The target is an archaeal single-stranded DNA-binding protein, a member of a family that coats and protects exposed DNA strands; the chain shown may be one domain of it. The binder is an antibody Fv, a heavy-chain and a light-chain variable domain. Every structure and binding effect described here is computed, and however plausible, none has been measured. Residues are numbered sequentially along each chain shown, not by an antibody scheme.

Target sequence: MKKNKQEYETNETLVVVEERVGNTPEKKFRAGAVSATVWANRGQNQQGEPTEYKTISLERNYTDKEGKWQSTNSFRVNDLPKAKLVLEKAYEFLVLSA

Starting design: VH: EVQLQESGAELMKPGASVKISCKATGYNFTRYFIEWIKQRPGHSLEWIGEIFPGYGDTYYNEKVKGKVTFTADASSNTAYMQLSSLTSEDSAVYYCARFEGGESYWGQGTTLTVSS VL: DIELTQSPATLSVTPGDSVSLSCRASQSVNADLHWYQQKSHESPRLLIKYASQLESGIPSRFSGSGSGTDFTLSINSVETEDFGVYFCQQDYAELITFGGGTKLDIK

Structure prediction before any mutation:
């Protein structure tokens, strides 16, 4: 009867404990208001052994009506050359400096 | 190694214009912003603005609107800052710098003295 | 514009003292806050990046903490070579700003 309700089991082997190594960036690449930030994260593999992996966040900063700086993950066409540049730099940092 | 070399000290009269240069070596000039910073004697650092030589994008502190113009020449790896209509308030040390990626490279500073 | 307010403006200490310097941002800058030292007639020197990461070649008596709006630079057991002016700087947004500085003087 559980299968008729379409319940999904939580697979314990798919739970990755994600924890950033610190609460600061490893590296941040900026082109005007666009930035790519590299984060170091700590987790565990299926055997419970510590692992470390990198993630990248891509953001665009803008000012709201009150003049306060905000961030977004939405980009306009004119932002794309800068986004390409910072992602390329982040990729180079991660794979070429190994 | 990354190096930023600025032009030499300048002694100018009020009302004149001056162009300070910043020659970059040791990296791809067109892929990084060049920052410009002003420091009056006994004062803090004041960000003037920046230029991205690859696209020519410039951003200026509102306080220097109409006073400052940035240019860059990719063929010589040199950024320039032009100050116009000089007054004694423009007397300062001017730095060029590159900050991106948690890196910090500074020129040696260019001292500008504006006096009658 | 993101204003950075440093306190105190001047701090007079004896070598061997431990000190803390404050930088407060007018809005969150996350961890995009950096600390510089400037000695007389020199360009600024980076000490701490991303609030808490010690720059290579900087003595371990320097440390940084904080995030968001409140940041601290700490110097454990000040040495005579540490006297000078300390600045915080943010680059969270495209408009970069510096704090007013804290002068560390010998008492």
């Amino acid at each position: 009867m559980k299968k008729n309700k379409q319940e999904y089991e939580t697979n314990e082997t798919l739970v990755v404990v994600e924890e950033r190594v610190g609460n600061t960036p490893e590296k941040k690449f900026r082109a005007g208001a666009v930035s790519a930030t590299v984060w170091a994260n700590r987790g565990q593999n299926q055997q419970g052994e510590p692992t470390e992996y990198k993630t990248i966040s891509l953001e665009r900063n803008y000012t709201d009506k009150e003049g306060k700086w905000q961030s977004t993950n939405s980009f306009r066409v004119n932002d794309l050359p800068k986004a390409k540049l910072v992602l390329e730099k982040a990729y180079e940092f991660l794979v070429l400096s190994a | 190694e990354v190096q930023l070399q600025e032009s030499g000290a300048e002694l100018m009269k009020p009302g004149a214009s001056v162009k300070i240069s910043c020659k970059a070596t040791g990296y791809n000039f067109t892929r990084y912003f060049i920052e410009w910073i002003k420091q009056r004697p006994g004062h803090s650092l004041e960000w003037i603005g920046e230029i991205f030589p690859g696209y020519g994008d410039t951003y200026y502190n509102e306080k220097v609107k109409g006073k400052v113009t940035f240019t860059a020449d990719a063929s010589s790896n040199t950024a320039y800052m032009q100050l116009s209509s000089l007054t004694s308030e423009d007397s300062a040390v001017y730095y060029c710098a590159r900050f991106e990626g948690g890196e910090s490279y500074w020129g040696q500073g260019t001292t500008l003295t504006v006096s009658s | 514009d993101i204003e950075l307010t440093q306190s105190p403006a001047t701090l007079s200490v004896t070598p061997g003292d431990s000190v803390s310097l404050s930088c407060r941002a007018s809005q969150s800058v996350n961890a995009d806050l950096h600390w510089y030292q400037q000695k007389s007639h020199e360009s600024p020197r980076l000490l701490i990046k991303y609030a808490s990461q010690l720059e290579s070649g900087i003595p371990s008596r320097f440390s940084g903490s904080g995030s968001g709006t409140d940041f601290t630079l700490s110097i454990n057991s000040v040495e005579t070579e540490d006297f000078g002016v300390y600045f915080c700087q943010q680059d969270y947004a495209e408009l970069i700003t510096f704090g007013g500085g804290t002068k560390l003087d010998i008492k």

The site joins a strand to a helix. The target's strand residues Lys27, Lys28, Phe29, Arg30 and Ala31 run through its middle, with Thr24 and Pro25 at one end and Trp69 nearby. The helix offers Lys82, Leu85, Glu88, Lys89 and Glu92. It is a strongly basic surface with acidic and aromatic spots. In the starting model, the heavy chain covers the helix and part of the strand, while the light chain covers Pro25, Lys28 and Trp69.

The first design carries the light-chain mutation Tyr50Lys, and it ranks far worse than the starting design, which remains the running best. Tyr50, in CDR-L2, packs against the target's Pro25 and Lys28, and its side chain hydrogen-bonds to the Lys28 backbone. With Lys50 the model settles on no reliable pose, so no new contacts can be read. A likely reason is that the mutation trades an aromatic ring for a positive charge beside target lysines.

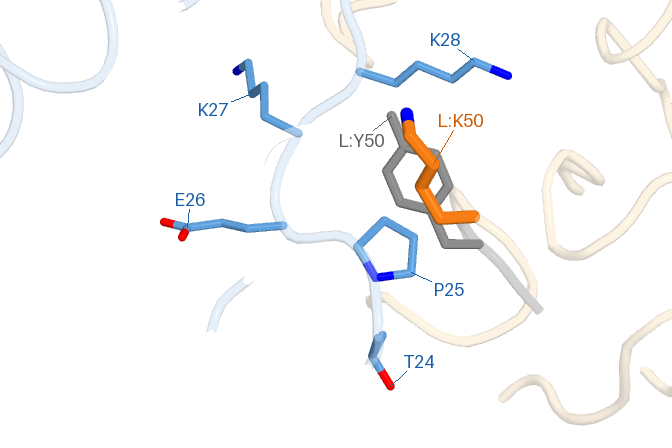
Light-chain Tyr50Lys near target residues Thr24, Pro25, Glu26, Lys27 and Lys28, with the old side chain gray, the new one orange and the target blue. These views use one predicted model apiece and draw its polar contacts as dashes; the description keeps to bonds found in a majority of the models.

The next design combines heavy-chain Tyr55Asp and Gly101Ser with light-chain Gln27Lys. Binding is predicted to be greatly diminished, and the starting design still leads. Tyr55, in CDR-H2, only grazes the target's Pro81. Gly101, in CDR-H3, forms backbone hydrogen bonds with Lys27 and Lys28. Gln27, in CDR-L1, packs on Lys68 and Trp69 and bonds through its side chain to the Trp69 backbone. The mutated complex again has no dependable pose. Placing Lys27 of the light chain near the target's Lys68 may contribute through charge repulsion, but the three changes cannot be separated.

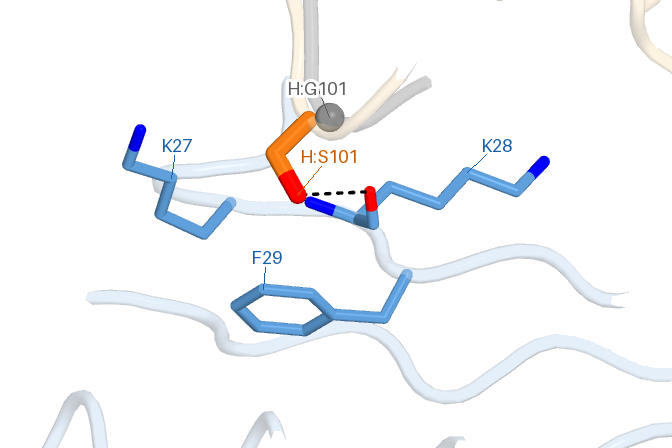
Heavy-chain Gly101Ser beside target residues Lys27, Lys28 and Phe29.

Heavy-chain Gly101Thr and light-chain Asp91Glu come together in the following design, which ranks worse and is not carried forward. Thr101 packs on the target's Lys28 and its side chain hydrogen-bonds to that residue's backbone, but the glycine's own backbone bonds to Lys27 and Lys28 are gone. In CDR-L3, Asp91 gives up a backbone bond to the target's Arg30, and Glu91 makes only slight contact there. Heavy-chain Glu103 also loses its salt bridge with Lys27. Threonine's added bulk may disturb the close backbone pairing, though either mutation could be responsible.

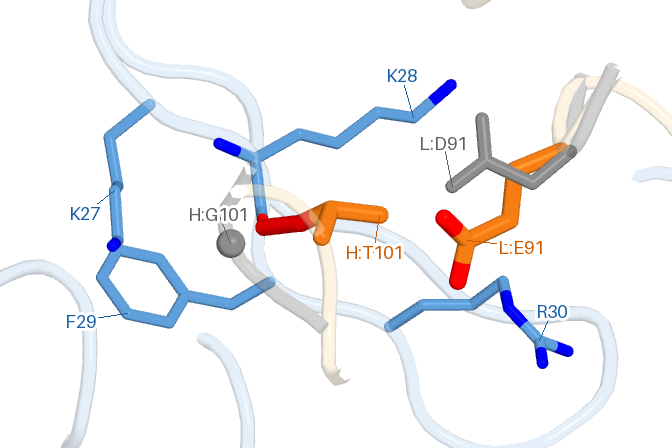
Heavy-chain Gly101Thr and light-chain Asp91Glu with target residues Lys27, Lys28, Phe29 and Arg30.

Light-chain Gln27Leu, tested alone, is predicted to diminish binding, so the starting design is kept. Gln27 loses its packing on the target's Lys68 and Trp69 and its side-chain bond to the Trp69 backbone; Leu27 holds no steady contact. Nearby, light-chain Ile2 also stops packing on Trp69. Leucine is similar in size but cannot hydrogen-bond through its side chain, which probably matters here.

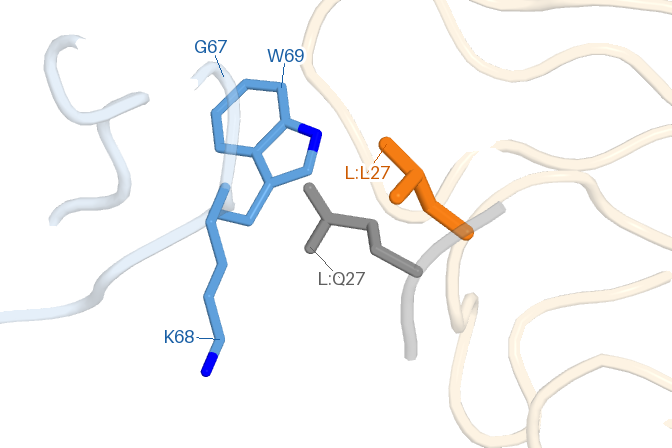
Light-chain Gln27Leu near target residues Gly67, Lys68 and Trp69.

Light-chain Asn30Arg, also a single mutation, is predicted to boost binding and becomes the running best. Asn30, in CDR-L1, has no steady contact with the target, whereas Arg30 forms a salt bridge with the target's Glu59. The simplest inference is that opposite charges now meet where the binder previously did little. Some neighboring contacts shift as well, with losses and gains.

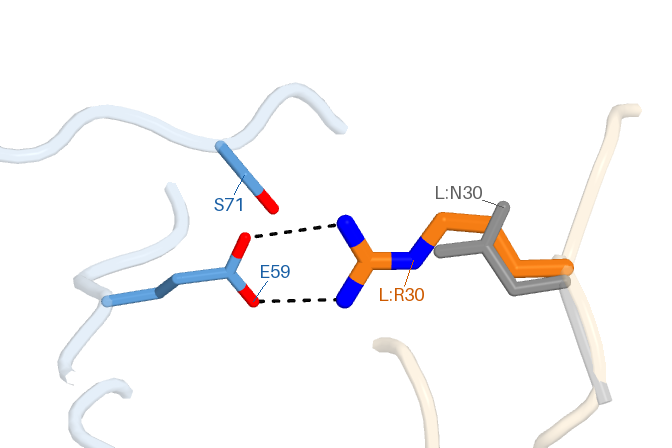
Light-chain Asn30Arg with target residues Glu59 and Ser71.

On this new background, light-chain Gln27Ile and Gln53Met are made together, and the design ranks far worse; the Arg30 design stays in front. Ile27 still packs on the target's Trp69 but loses the bond to its backbone. Gln53, in CDR-L2, uses its side chain to bond with Thr24 and the Pro25 backbone, while Met53 merely brushes Pro25. A new salt bridge between heavy-chain Glu50 and the target's Arg30 does not rescue the predicted ranking. Both hydrophobic replacements appear to cost polar contacts, though their shares are unknown.

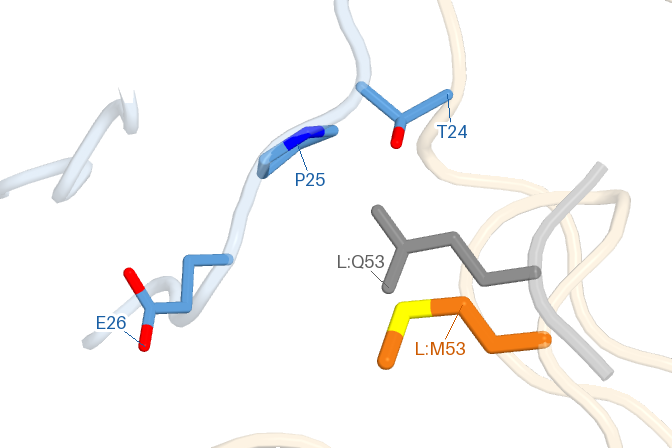
Light-chain Gln53Met near target residues Thr24, Pro25 and Glu26.

Three light-chain mutations follow, Asp32Phe, Ala93Ser and Leu95Ala, and the combination is predicted to be advantageous, making it the running best. In CDR-L1, Asp32 has a salt bridge with the target's Lys28; Phe32 gives that up but packs across Pro25, Lys28, Thr37 and Trp39. In CDR-L3, Ser93 keeps the packing on Trp69 but loses a backbone bond to Arg30, and Ala95 touches Trp69 as lightly as leucine did. The broad aromatic contact is the most visible gain, although the trial does not isolate it.

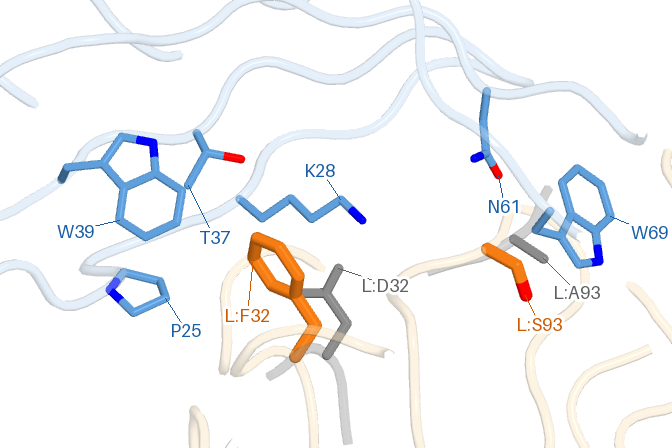
Light-chain Asp32Phe and Ala93Ser with target residues Pro25, Lys28, Thr37, Trp39, Asn61 and Trp69.

Heavy-chain Tyr59Trp joins light-chain Gln27Phe and Phe32His in a design that ranks far worse and is set aside. Before the change, Tyr59 in CDR-H2 has no steady contact, Gln27 packs on the target's Trp69 and bonds to its backbone, and Phe32 holds its four-residue patch. Afterward, no trustworthy pose emerges. Histidine is smaller and more polar than phenylalanine, so it may fill that patch less well, but the blame cannot be divided.

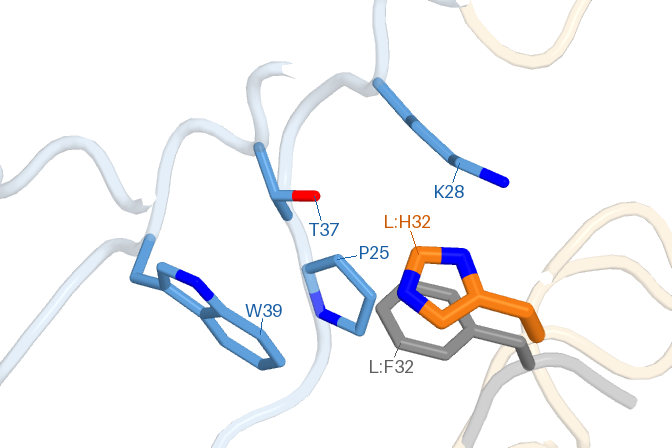
Light-chain Phe32His near target residues Pro25, Lys28, Thr37 and Trp39.

Heavy-chain Phe33Asp paired with light-chain Glu94Gln ranks better and becomes the running best. In CDR-H1, Asp33 still packs on the target's Ala31 and adds a side-chain hydrogen bond to the Gly32 backbone. Gln94, in CDR-L3, retains the glutamate's backbone bonds to Arg30 and Asn61 and its packing on Gly32, Ala33 and Trp69. Heavy-chain Arg31 and Tyr32 also gain packing on Lys89. The new polar contact of Asp33 may help, but the two mutations are not tested apart.

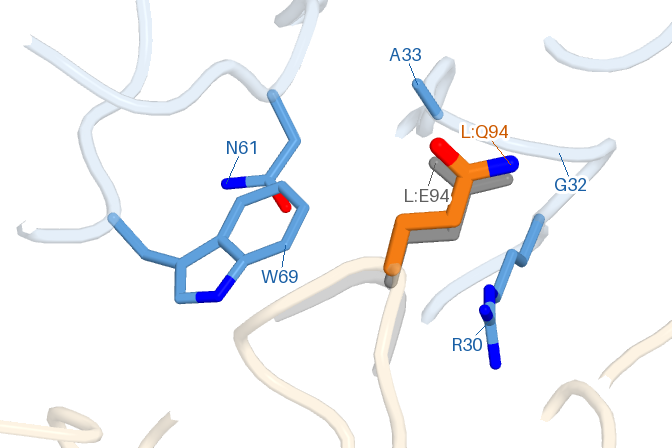
Light-chain Glu94Gln with target residues Arg30, Gly32, Ala33, Asn61 and Trp69.

Heavy-chain Tyr59Phe is predicted to be tolerated, ranking about level with the running best, which is retained. Both side chains pack on the target's Trp69. The tyrosine's hydroxyl makes no listed contact in this background, which fits the lack of effect.

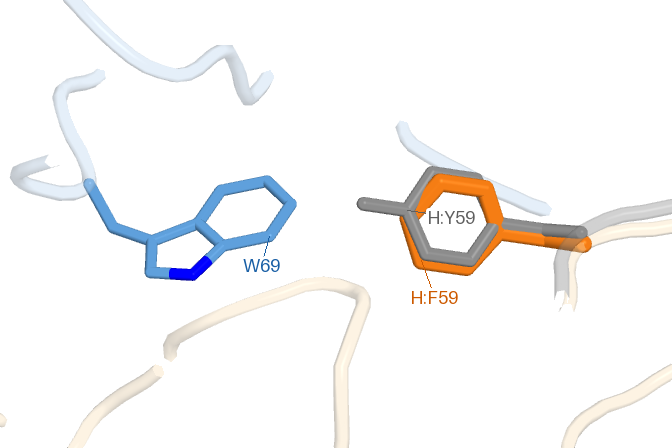
Heavy-chain Tyr59Phe beside target residue Trp69.

Light-chain Phe32Gly, made alone, is predicted to be severely damaging, and the running best is unchanged. Gly32 has no steady contact, so the packing on the target's Pro25, Lys28, Thr37 and Trp39 disappears. The salt bridge between heavy-chain Glu35 and the target's Arg30 is also lost. Removing a large aromatic side chain probably leaves this patch uncovered.

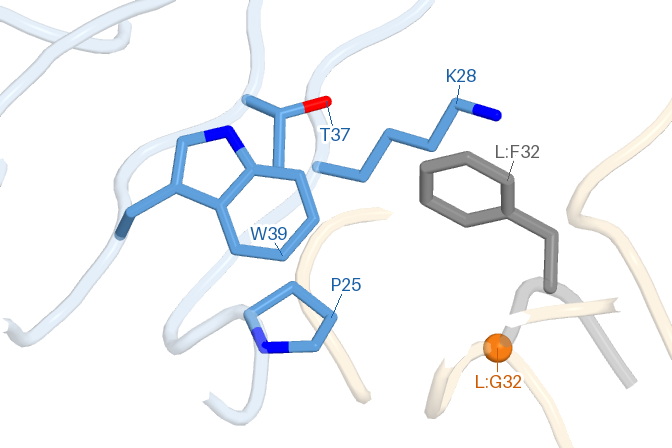
Light-chain Phe32Gly near target residues Pro25, Lys28, Thr37 and Trp39.

Heavy-chain Tyr55Gly and Gly101Leu together rank worse, so neither is carried forward. Tyr55 packs on the target's Pro81 and Lys82, and Gly55 reaches neither. Gly101 loses its backbone pairing with Lys28, while Leu101 only skims Lys27 and Lys28. Lost side-chain surface at one position and added bulk at the other are both plausible causes.

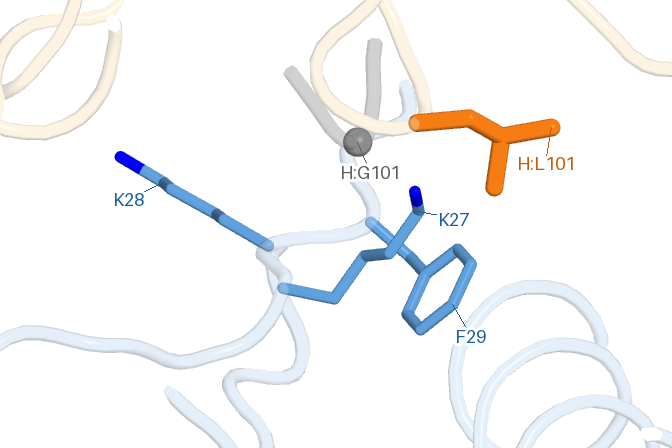
Heavy-chain Gly101Leu with target residues Lys27, Lys28 and Phe29.

Heavy-chain Glu50Asp with light-chain Ile96Arg is predicted to diminish binding, and the running best holds. Asp50, in CDR-H2, keeps the salt bridge with the target's Arg30. In CDR-L3, Ile96 packs on that same arginine, whereas Arg96 sets a like charge close to it. Heavy-chain Glu35 loses its salt bridge there too. Repulsion is a reasonable suspect, without excluding an effect of the shorter Asp50.

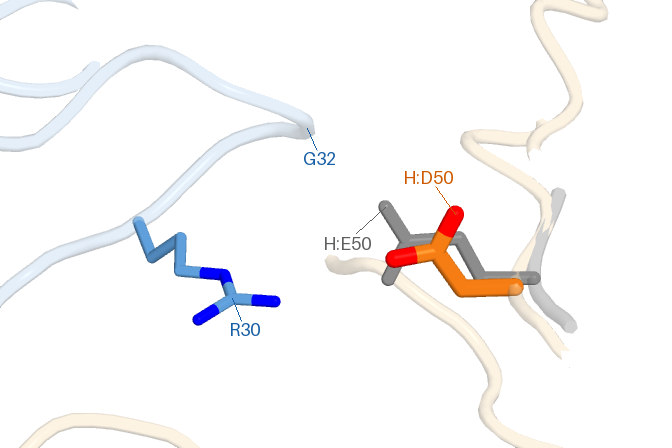
Heavy-chain Glu50Asp near target residues Arg30 and Gly32.

Heavy-chain Glu100Tyr and light-chain Arg30Lys form the next pair, which ranks worse and is dropped. Tyr100, in CDR-H3, still packs on the target's Phe29 and Arg30 but loses the glutamate's salt bridge with Lys89 and its side-chain bond to the Arg30 backbone. Light-chain Lys30 only lightly meets Trp39 and Glu59, without the salt bridge Arg30 has. Lost charge pairing is the likely common thread.

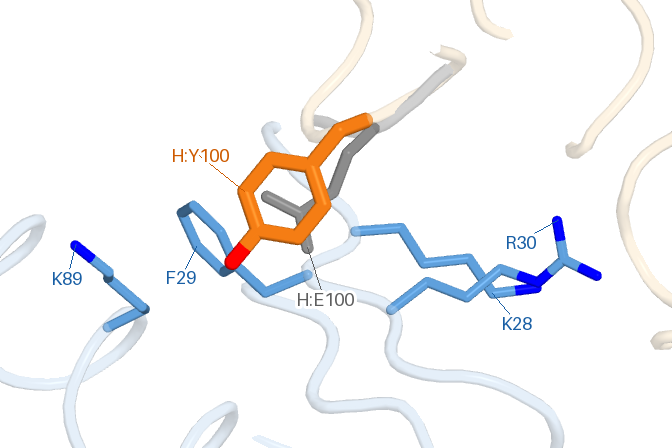
Heavy-chain Glu100Tyr with target residues Lys28, Phe29, Arg30 and Lys89.

Heavy-chain Glu50Ser, light-chain Arg30Gln and light-chain Tyr92Ile are combined in one design that ranks far worse, leaving the running best in place. Ser50 loses the salt bridge with the target's Arg30, and Gln30 loses the one with Glu59. Ile92, in CDR-L3, gains a backbone bond to Arg30 but gives up packing on Trp69 and a hydrogen bond to Ser71. The loss of two charge pairs probably contributes, though no single mutation can be held responsible.

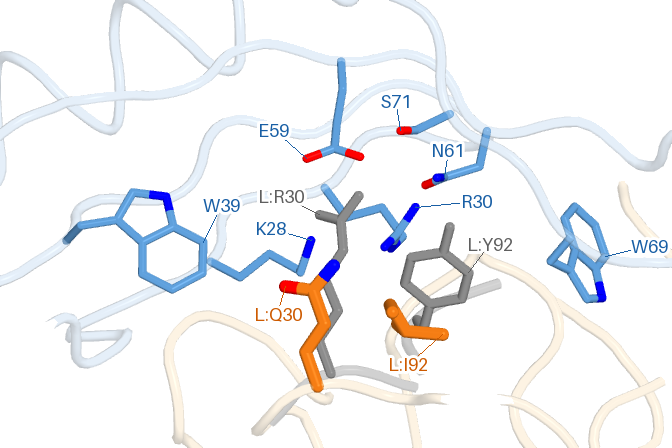
Light-chain Tyr92Ile and Arg30Gln near target residues Lys28, Arg30, Trp39, Glu59, Asn61, Trp69 and Ser71.

The overall best is therefore the design with heavy-chain Phe33Asp and light-chain Asn30Arg, Asp32Phe, Ala93Ser, Glu94Gln and Leu95Ala. It ranks far better than the starting design, and its predicted interface is modelled with confidence.

Final design: VH: EVQLQESGAELMKPGASVKISCKATGYNFTRYDIEWIKQRPGHSLEWIGEIFPGYGDTYYNEKVKGKVTFTADASSNTAYMQLSSLTSEDSAVYYCARFEGGESYWGQGTTLTVSS VL: DIELTQSPATLSVTPGDSVSLSCRASQSVRAFLHWYQQKSHESPRLLIKYASQLESGIPSRFSGSGSGTDFTLSINSVETEDFGVYFCQQDYSQAITFGGGTKLDIK

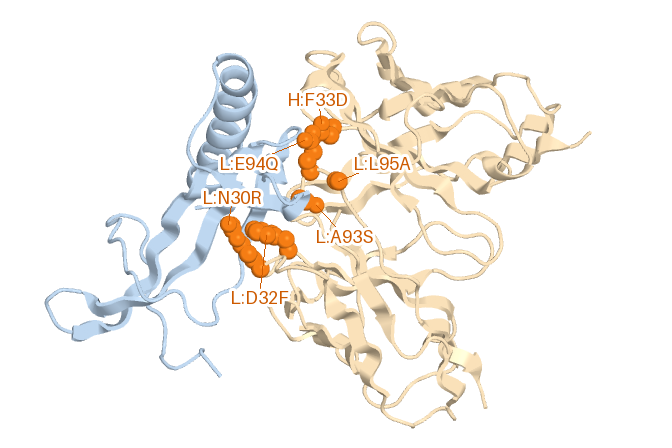
The whole final complex, with the target pale blue, the binder pale orange and the side chains that differ from the start shown as orange spheres.

The predictions favor a binder that answers this target's charges and covers its aromatic and nonpolar patches. The clearest evidence comes from single mutations in the light chain. Position 32 wants a large aromatic side chain over Pro25, Lys28, Thr37 and Trp39; glycine fails there. Position 30 favors arginine, facing Glu59. Position 27 favors glutamine, which can both pack on Trp69 and bond to its backbone; leucine falls short. Position 50 favors tyrosine over lysine beside Pro25 and Lys28.

In the heavy chain, position 59 accepts tyrosine or phenylalanine against Trp69. Other lessons are less certain because mutations came together. Glycine at position 101 looks worth keeping for its backbone pairing with Lys28, since every design replacing it ranks worse. Acidic side chains at positions 50 and 100 suit Arg30 and Lys89, and Asp33 appears compatible with the Gly32 backbone. In the light chain, Gln53 and Tyr92 also seem worth preserving for their polar contacts. What to avoid is new positive charge near the target's lysines and Arg30, and the loss of side chains that pair with charge or cover Trp39 and Trp69.